How do you cover a greasy patch of helix when a carboxylate and other polar groups sit right beside it? Burying hydrocarbon is favorable, but polar groups stripped of water need new partners. That is the problem for a nanobody (VHH) at this site on a gene transfer agent family protein from Sphingomonadaceae. All structures and binding outcomes here are computed predictions about the interface, with no experiment behind them.

The target, possibly one domain of the protein: MHTNPHQSRSAVLENVFVHDGYFRLALRIGELITLQEKTGVGPYVLANRIVHGEWRVTDITETVRLALIGGGMGEQQAYDLVTRAITPGNLMTYAGLAGEALFAAIMGVDDEQPEAIDGEGDEDPFPQTPVD

The starting nanobody: QVQLQESGGGLVQAGGSLRLSCAASGRTSSTYIMGWFRQAPGKEREFVAAVLLKYGVTYYADSVKGRFTISRDNAKNTVFLQMNSLKPEDTAVYYCAGGTRFGLRDLIENADYWGKGTQVTVSS

In silico complex, binder last:
């Protein structure tokens, strides 16, 4: 999977709830390079550590912090928000968010639909927030 | 609620192939991950394969890597497990499962939906 112009939002998570507000999360190449330096591994290895529950605390905090910065937040603001938001007791919630930010950057937010022509519409969870 | 229905199980000789399907129906939710587990008699249920539905990224237990392939058709809310080079040790009831939270560990520990299972029997 790769990002291209017809998948214009493929690397960005919009309207993401973090602690007490909604923010844009994105890991641009610069943030990904910084994340490699901070975690010691490439982004795909990092994403898979998170998927398998083998993450370190800094894998989570640095991914979310850098994603906030890549989404447009200032560095001090991102640090302050992550410090308030990610605390003992809620790491699993933010591990999930970190994983999503990484996979969005690596794979793109791509809602590739096979030929869904039966009229019931797609149940792809990415573009929709169905009731219940 | 979401209901999961497996199909495609059966009896096959060693070295053969089967393809399992898992169709999801009912109120669809933001399902992040679907996968397959199996349980042989007298053994604990074990993870087989999973796919992150939005991204198509797949994960496999070591015992099935290279022989099994998980795939999805999001338009039909269906996940497939292609099982090749089957061995008698693959004999088990295979269960489809889905998770509404991110990550494979969460699926393994706290899947939100389970199918009823389909029997796969591999004879010598």

Numbering runs sequentially along each chain, without an antibody scheme. Initially, the binder's Leu52, Tyr55 and Val57 in CDR2 gather around target Phe103, while Phe102 in CDR3 lies against the target's helices. Binder Tyr32 and Lys54 engage target Glu100.

A script chooses the substitutions. Each variant is compared with the baseline, the best design so far, and only a predicted gain carries forward.

## Variant 1: Arg105Trp

Arg105Trp in CDR3 leaves predicted binding about the same. The arginine makes a backbone-to-backbone hydrogen bond with target Val51 and rests against target Gly53, whereas the tryptophan only grazes Val51. The binder moves, and its Lys54 loses the salt bridge to target Glu100. The contacts do not explain why these losses cost so little.

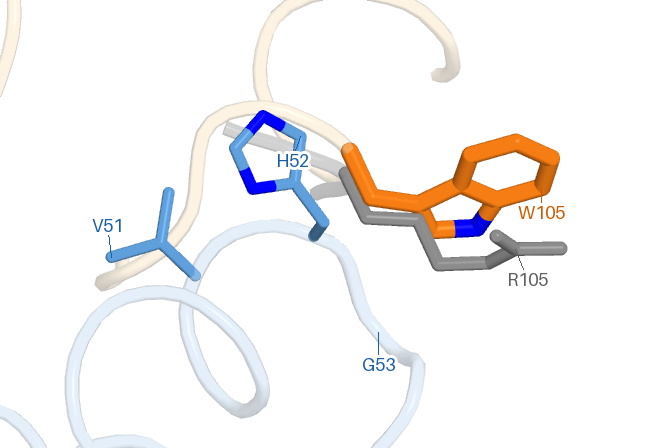
Arg105Trp near target Val51, His52 and Gly53, with the old side chain gray, the new one orange and target residues blue. Each close-up shows one of several predicted models, with close polar atoms joined by dashes; the text goes by what most predictions agree on, which may be fewer bonds.

## Variant 2: Tyr32Lys

Tyr32Lys in CDR1 is predicted to boost binding, and it enters the baseline. Tyrosine touches and hydrogen bonds to target Glu100; lysine forms a salt bridge with it. A full positive charge plausibly suits this helical carboxylate better than a neutral hydroxyl does.

As the binder resettles, its Lys54 gives up its own bridge to Glu100, so the charge pairing effectively moves to CDR1. Binder Tyr59 comes to rest against target Asn48, and binder Phe102 loses contact with target Val51.

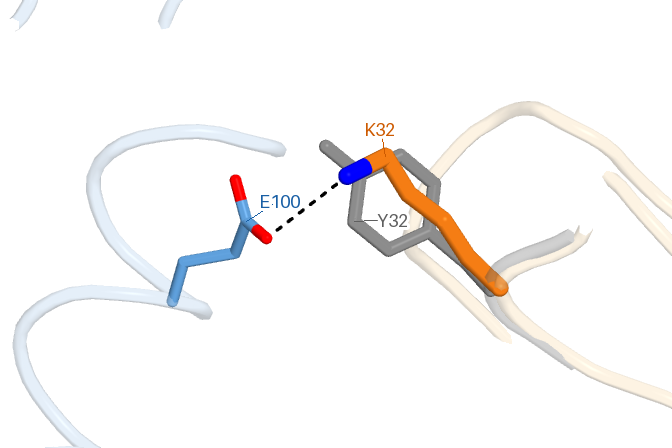
Tyr32Lys beside target Glu100, with the old binder superposed on the new pose.

## Variant 3: Leu53Trp and Lys54Arg

The CDR2 pair Leu53Trp and Lys54Arg gives a predicted gain, and both are kept. Neither residue at 53 consistently touches the target. At 54, arginine retains lysine's contact with target Val109 and also reaches Ile117. In the adjusted pose, binder Tyr55 gains a hydrogen bond to target Glu100. Arginine's longer reach and the new bond could both help, but neither substitution is tested alone.

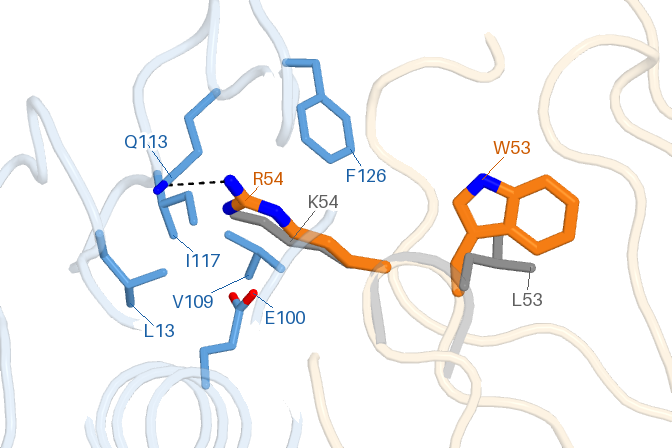
Leu53Trp and Lys54Arg with target Glu100, Val109 and Ile117, the old binder overlaid on the new pose.

## Variant 4: Gly99Ser, Arg105Gly and Leu107Phe

Together, Gly99Ser, Arg105Gly and Leu107Phe in CDR3 are predicted to boost binding, so all three join the baseline. Binder positions 99 and 107 have no persistent target contact before or after. Gly105 merely brushes target Val51, without arginine's backbone hydrogen bond, and binder Tyr55 loses a bond to the backbone of target Glu100.

In exchange, binder Leu52 now meets target Val51, and binder Leu104 meets target His52. The altered loop may let these leucines seat more closely, though the credit cannot be divided among the substitutions.

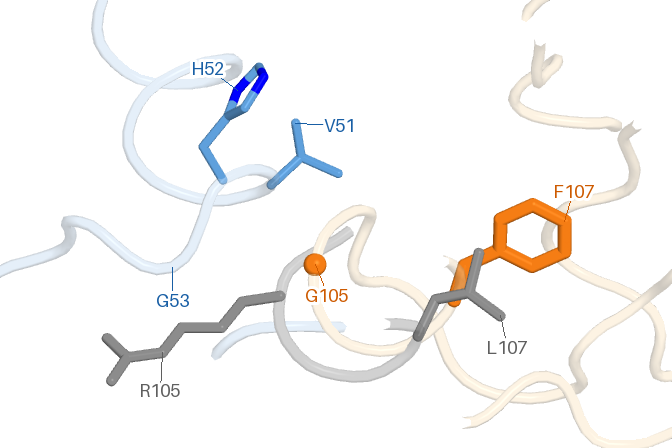
Arg105Gly and Leu107Phe with target Val51, His52 and Gly53.

## Variant 5: Ser30Gly, Leu52Asn and Phe102Arg

A large predicted loss follows from Ser30Gly, Leu52Asn and Phe102Arg, one in each CDR. The variant cannot be placed reliably, so only the old contacts offer clues. Ser30 hardly reaches target Asp124, but Leu52 covers target Val51 and Phe103, and Phe102 spans target Val51, Gly96, Gly99, Glu100 and Phe103. Putting an amide and a charge on this mostly nonpolar surface probably carries a heavy desolvation cost.

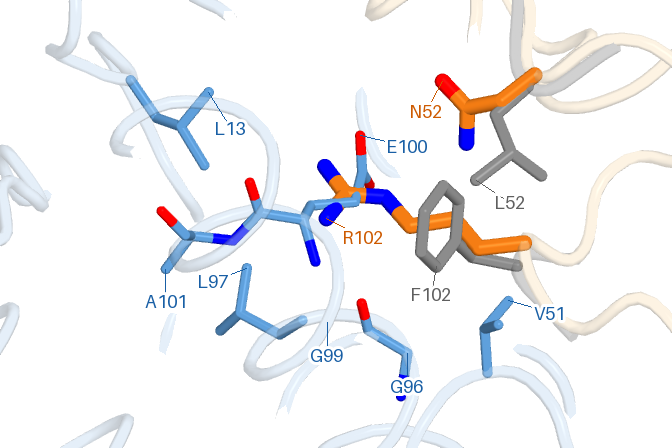
Phe102Arg and Leu52Asn overlaid on the baseline pose, near target Val51, Gly96, Gly99 and Glu100.

## Variant 6: Leu52Pro and Tyr55Arg

Leu52Pro with Tyr55Arg, both in CDR2, is predicted to diminish binding sharply. No dependable pose emerges. In the baseline, Tyr55 hydrogen bonds to target Glu100 and also lies across target Phe103, Ala104, Met107 and Val109. Arginine can donate hydrogen bonds but is probably a poor replacement for that ring. Proline removes leucine's reach toward target Val51 and Phe103 and may distort the loop. Either could be responsible.

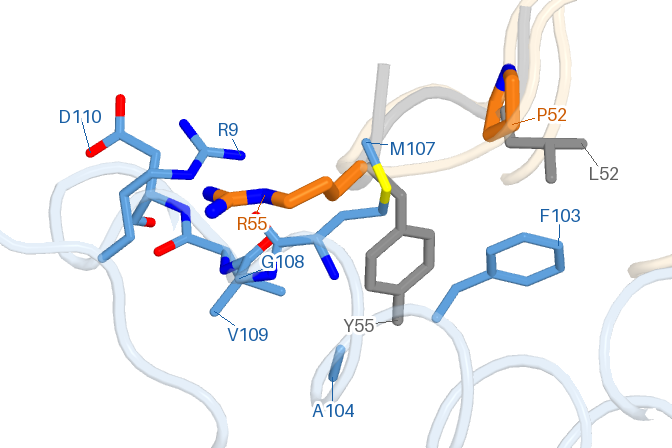
Tyr55Arg and Leu52Pro placed on the baseline pose, with target Phe103, Ala104, Met107 and Val109.

## Variant 7: Lys32Val

On its own, Lys32Val in CDR1 produces a large predicted loss. Lysine lies along target Glu100 and pairs with its charge, while the short, neutral valine scarcely reaches it. The binder also shifts, separating its Leu52 from target Val51 and its Leu104 from target His52. Binder Tyr55 regains a hydrogen bond to the Glu100 backbone, which is evidently not enough. The salt bridge may help hold the wider interface in register.

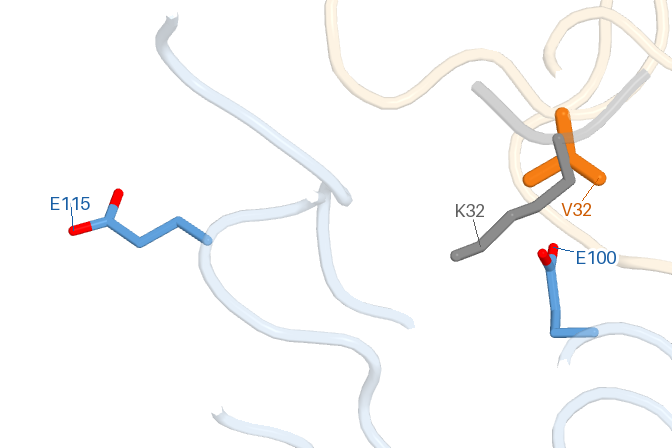
Lys32Val with target Glu100 and Glu115.

## Variant 8: Ser29Asn and Phe102Leu

Combining Ser29Asn in CDR1 with Phe102Leu in CDR3 is predicted to diminish binding greatly. Position 29 only trades faint contacts with target Glu115 and Asp122 for one with Ala116. Leu102 keeps target Val51, Gly99 and Glu100 but loses Gly96 and Phe103, and binder Leu52 leaves Val51.

The ring is the likelier cause. Glycines leave a flat, exposed stretch on a helix, which an aromatic face should cover better than a smaller, branched side chain.

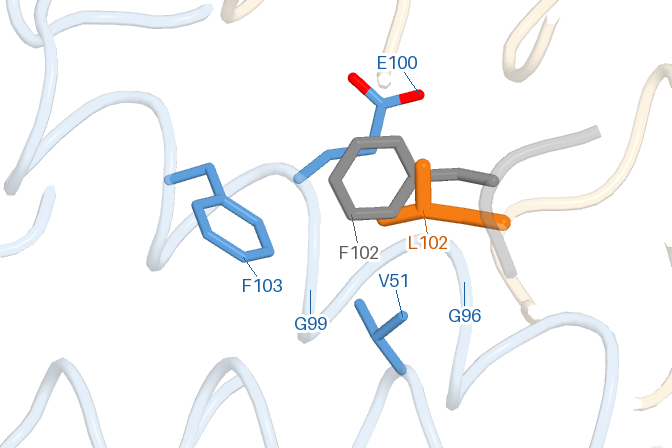
Phe102Leu among target Val51, Gly96, Gly99, Glu100 and Phe103.

## Variant 9: Lys32Tyr

Lys32Tyr restores the original CDR1 residue, at a large predicted loss. Tyrosine still touches target Glu100, but it cannot form the salt bridge and does not recover its earlier hydrogen bond. Binder Leu52 slips off target Val51, and binder Phe102 off Glu100. With both a small and a bulky neutral residue falling short, charge looks like the important property at 32.

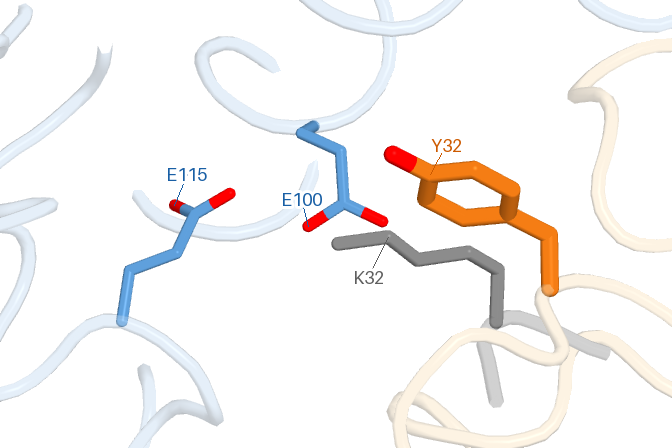
Lys32Tyr with target Glu100 and Glu115.

## Variant 10: Phe102Ile and Leu104Ala

The predicted loss from Phe102Ile and Leu104Ala in CDR3 is large. Of the ring's partners, isoleucine retains only target Val51 and Glu100. Leu104 touches target Val51 and His52 and makes a backbone hydrogen bond to Val51; alanine contacts target Met92 instead. Since alanine has the same backbone groups, that bond is probably lost through repositioning.

Binder Leu52 also leaves Val51. A new salt bridge from framework Arg72 to target Asp110 and a hydrogen bond from the binder's Gly103 backbone to target Trp55 fail to compensate.

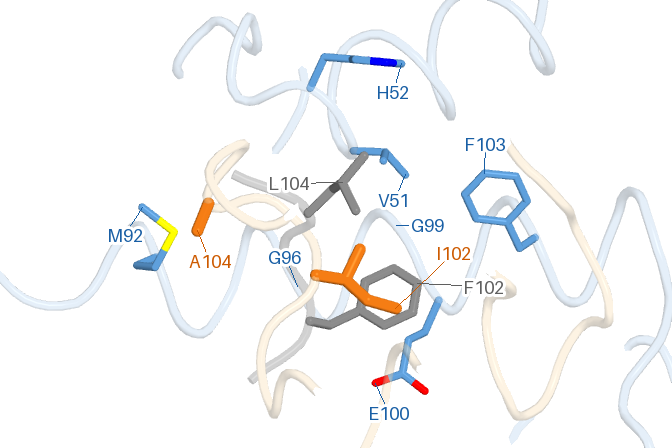
Phe102Ile and Leu104Ala with target Val51, His52, Met92, Glu100 and Phe103.

## Variant 11: Leu52Phe, Tyr55Phe and Phe102Pro

Leu52Phe and Tyr55Phe in CDR2, plus Phe102Pro in CDR3, are predicted to diminish binding severely. There is no trustworthy pose to inspect. The substitutions add bulk beside target Val51 and Phe103, remove a hydroxyl near target Glu100, and take the ring off the helical glycines. All the new residues are nonpolar, which suggests that hydrophobicity needs a matching shape here.

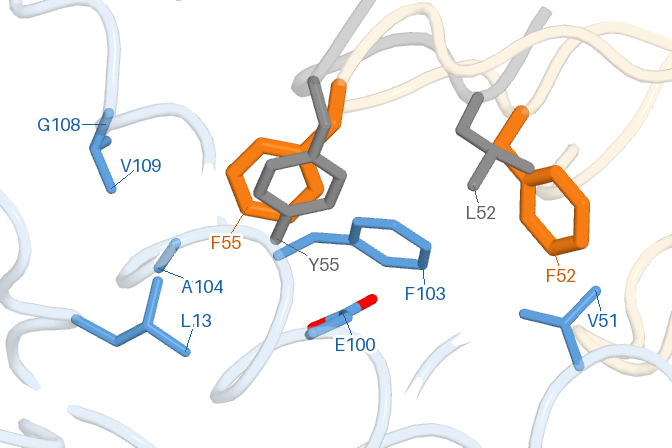
Tyr55Phe and Leu52Phe with target Val51, Glu100, Phe103 and Val109.

## Variant 12: Lys32Leu, Phe102Leu and Leu104Ile

Lys32Leu in CDR1, with Phe102Leu and Leu104Ile in CDR3, brings a large predicted loss. The binder's placement becomes uncertain. Leucine at 32 cannot pair with the charge of target Glu100, and leucine at 102 offers less surface to the helix. Isoleucine branches closer to the backbone and might disturb the fit at target Val51, but the other changes could account for the result without it.

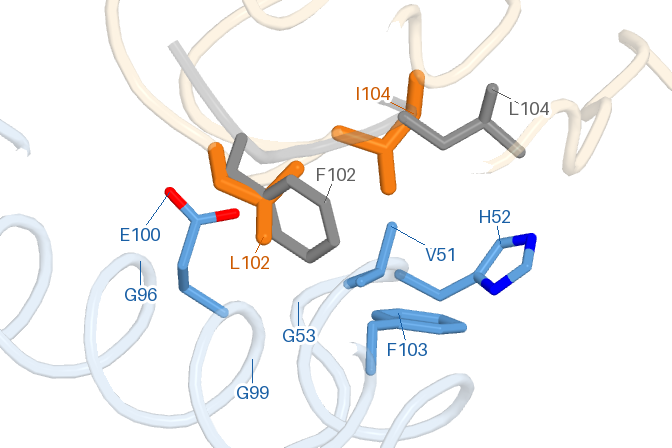
Phe102Leu and Leu104Ile with target Val51, His52, Gly99 and Phe103.

## Variant 13: Tyr59Glu, Phe102Leu and Leu104Pro

Tyr59Glu in CDR2, alongside Phe102Leu and Leu104Pro in CDR3, is predicted to diminish binding steeply. No reliable complex results. Tyr59 normally hydrogen bonds to target Asn48 and leans on His52, a double role that glutamate probably cannot fill. Proline lacks an amide hydrogen and restricts the backbone just where Leu104 bonds to target Val51. With the Phe102 ring gone too, the causes cannot be separated.

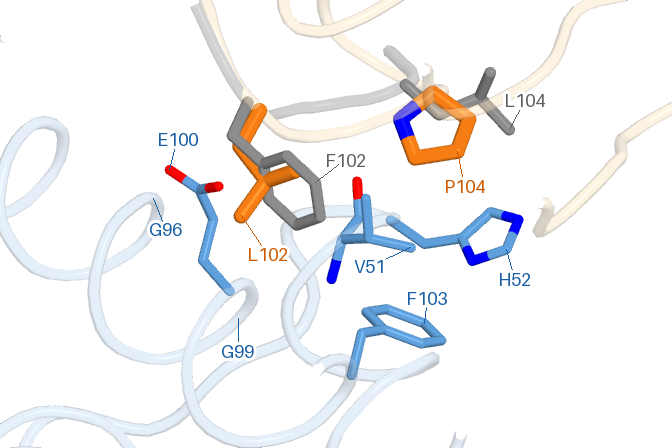
Phe102Leu and Leu104Pro superposed on the baseline pose, near target Val51, His52 and Phe103.

## Variant 14: Phe102Ile

Phe102Ile alone is enough for a large predicted loss. Isoleucine at this CDR3 position touches target Gly96 and Glu100 but gives up Val51, Gly99 and Phe103, and binder Leu52 loses Val51 as well. This isolates position 102 and supports the inference that its broad ring ties the Val51 and Phe103 parts of the site together.

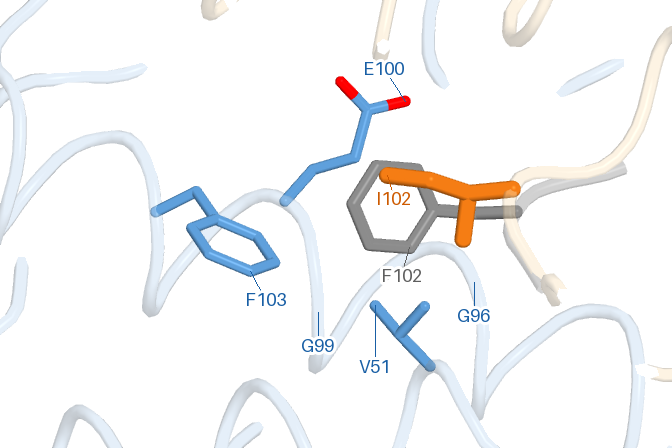
Phe102Ile among target Val51, Gly96, Gly99, Glu100 and Phe103.

## Variant 15: Arg27Glu, Ser29Arg and Gly103Tyr

With Arg27Glu and Ser29Arg in CDR1 and Gly103Tyr in CDR3, predicted binding is essentially unchanged, and the baseline stays. Position 27 loses its salt bridge to target Glu123, while Arg29 forms one with target Glu115, which serine only skims. These loop interactions may cancel. Tyr103 replaces glycine's glancing contact at target Val51 with contacts to His52, Gly53 and Met92, yet the combination shows no net benefit.

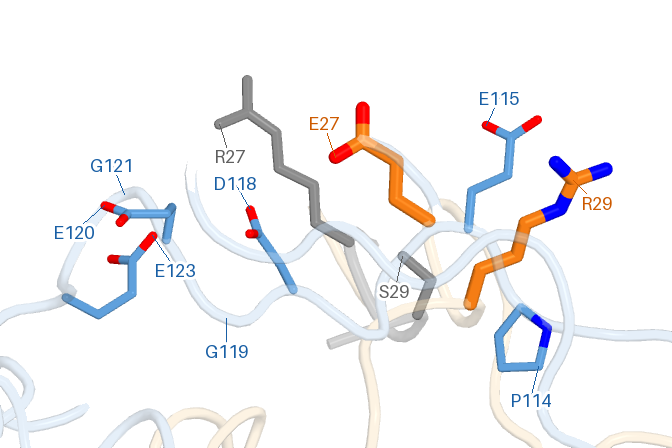
Ser29Arg and Arg27Glu near target Glu115, Asp118, Glu120 and Glu123.

## Variant 16: Tyr59Arg

Tyr59Arg in CDR2 is predicted to diminish binding strongly. Arginine stays against target His52 and bonds to its backbone, but tyrosine's hydrogen bond to target Asn48 disappears. As the binder moves, its Tyr55 loses both its hydrogen bond and its packing with target Glu100.

Binder Gly105 gains a backbone bond to target Val51, and binder Asp106 reaches target Met92. The interactions surrendered appear to be worth more than those acquired.

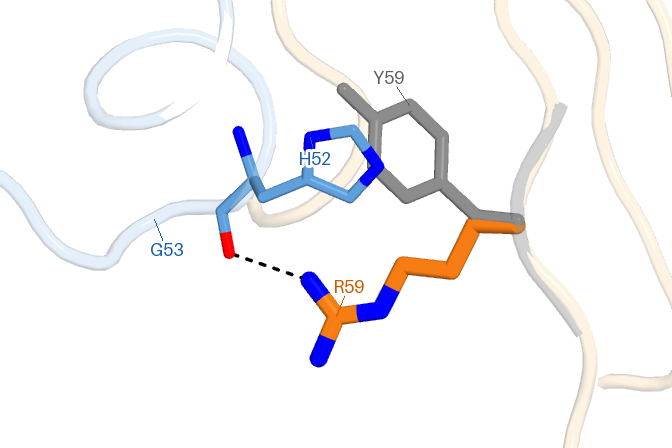
Tyr59Arg by target His52 and Gly53, with the old binder aligned to the new pose.

## Variant 17: Tyr55Phe and Phe102Pro

Pairing Tyr55Phe in CDR2 with Phe102Pro in CDR3 gives a large predicted loss. Phe55 keeps target Phe103, Ala104 and Val109 but loses Met107 and Glu100, including the hydrogen bond. Pro102 reaches only target Gly96 and Glu100.

Elsewhere on the binder, Lys32 packs less closely with Glu100, Leu52 leaves target Val51, and Leu104 loses its backbone bond. Given the sensitivity of position 102, the cost of removing the hydroxyl alone remains unknown.

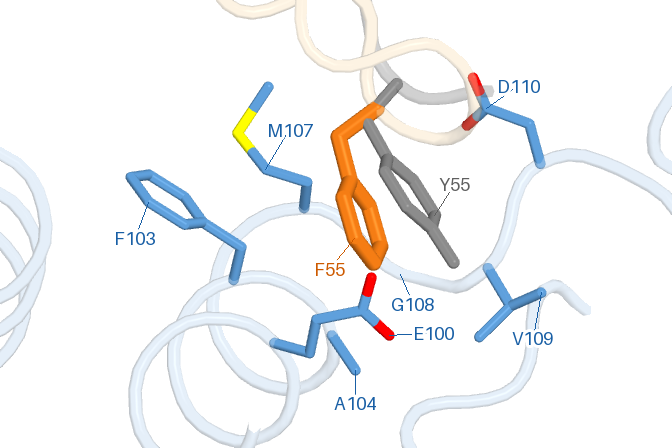
Tyr55Phe with target Glu100, Phe103, Ala104, Met107 and Val109, the old binder overlaid on the new pose.

## Variant 18: Gly26Tyr

Gly26Tyr in CDR1 makes no appreciable difference to predicted binding and is not kept. The pose moves, but neither residue holds a lasting contact with the target, so the added ring presumably has nothing to contribute.

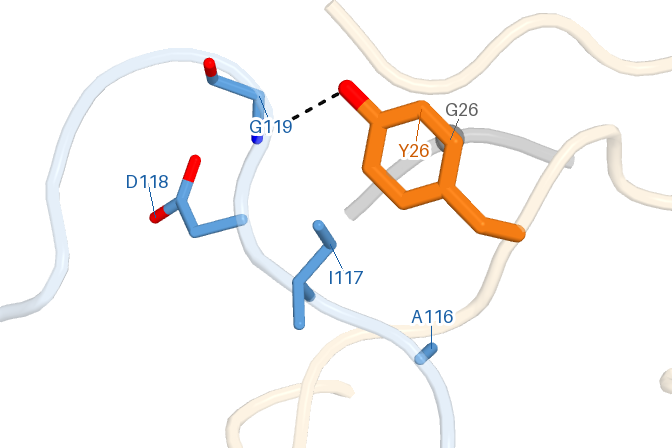
Gly26Tyr with target Ala116 through Gly119, the old binder superposed on the new pose.

## The resulting design

The best design is variant 4, carrying Tyr32Lys, Leu53Trp, Lys54Arg, Gly99Ser, Arg105Gly and Leu107Phe. It shows a large predicted gain over the start, and its interface is modelled with confidence.

Its sequence: QVQLQESGGGLVQAGGSLRLSCAASGRTSSTKIMGWFRQAPGKEREFVAAVLWRYGVTYYADSVKGRFTISRDNAKNTVFLQMNSLKPEDTAVYYCAGSTRFGLGDFIENADYWGKGTQVTVSS

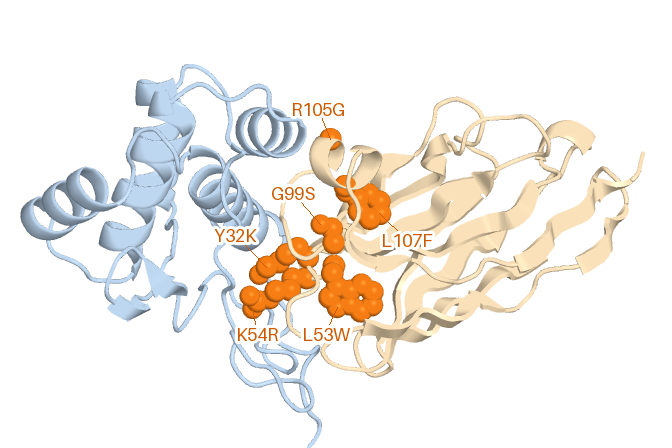
The final complex, with the target pale blue, the binder pale orange and side chains that differ from the start as orange spheres.

## What the predictions favor

The clearest preferences come from single substitutions. The predictions favor a positive charge at binder position 32 for target Glu100, a broad aromatic ring at 102 over target Gly96 and Gly99, and tyrosine over arginine at 59 for target Asn48 and His52.

Combined substitutions suggest, less firmly, keeping binder Leu52 and Leu104 around target Val51, along with Leu104's backbone hydrogen bond. They also support Tyr55, which serves both target Glu100 and the nonpolar surface around Phe103 and Met107. Binder Val57 shares that surface but is untested, and binder Arg54 extends the interface to target Val109.

Avoid neutral residues at 32 and smaller aliphatic ones at 102, and be wary of prolines or charges in the hydrophobic center. Binder positions 26, 27, 29, 103 and 105 appear more forgiving, but in these predictions new contacts at the rim do not repay the loss of central ones.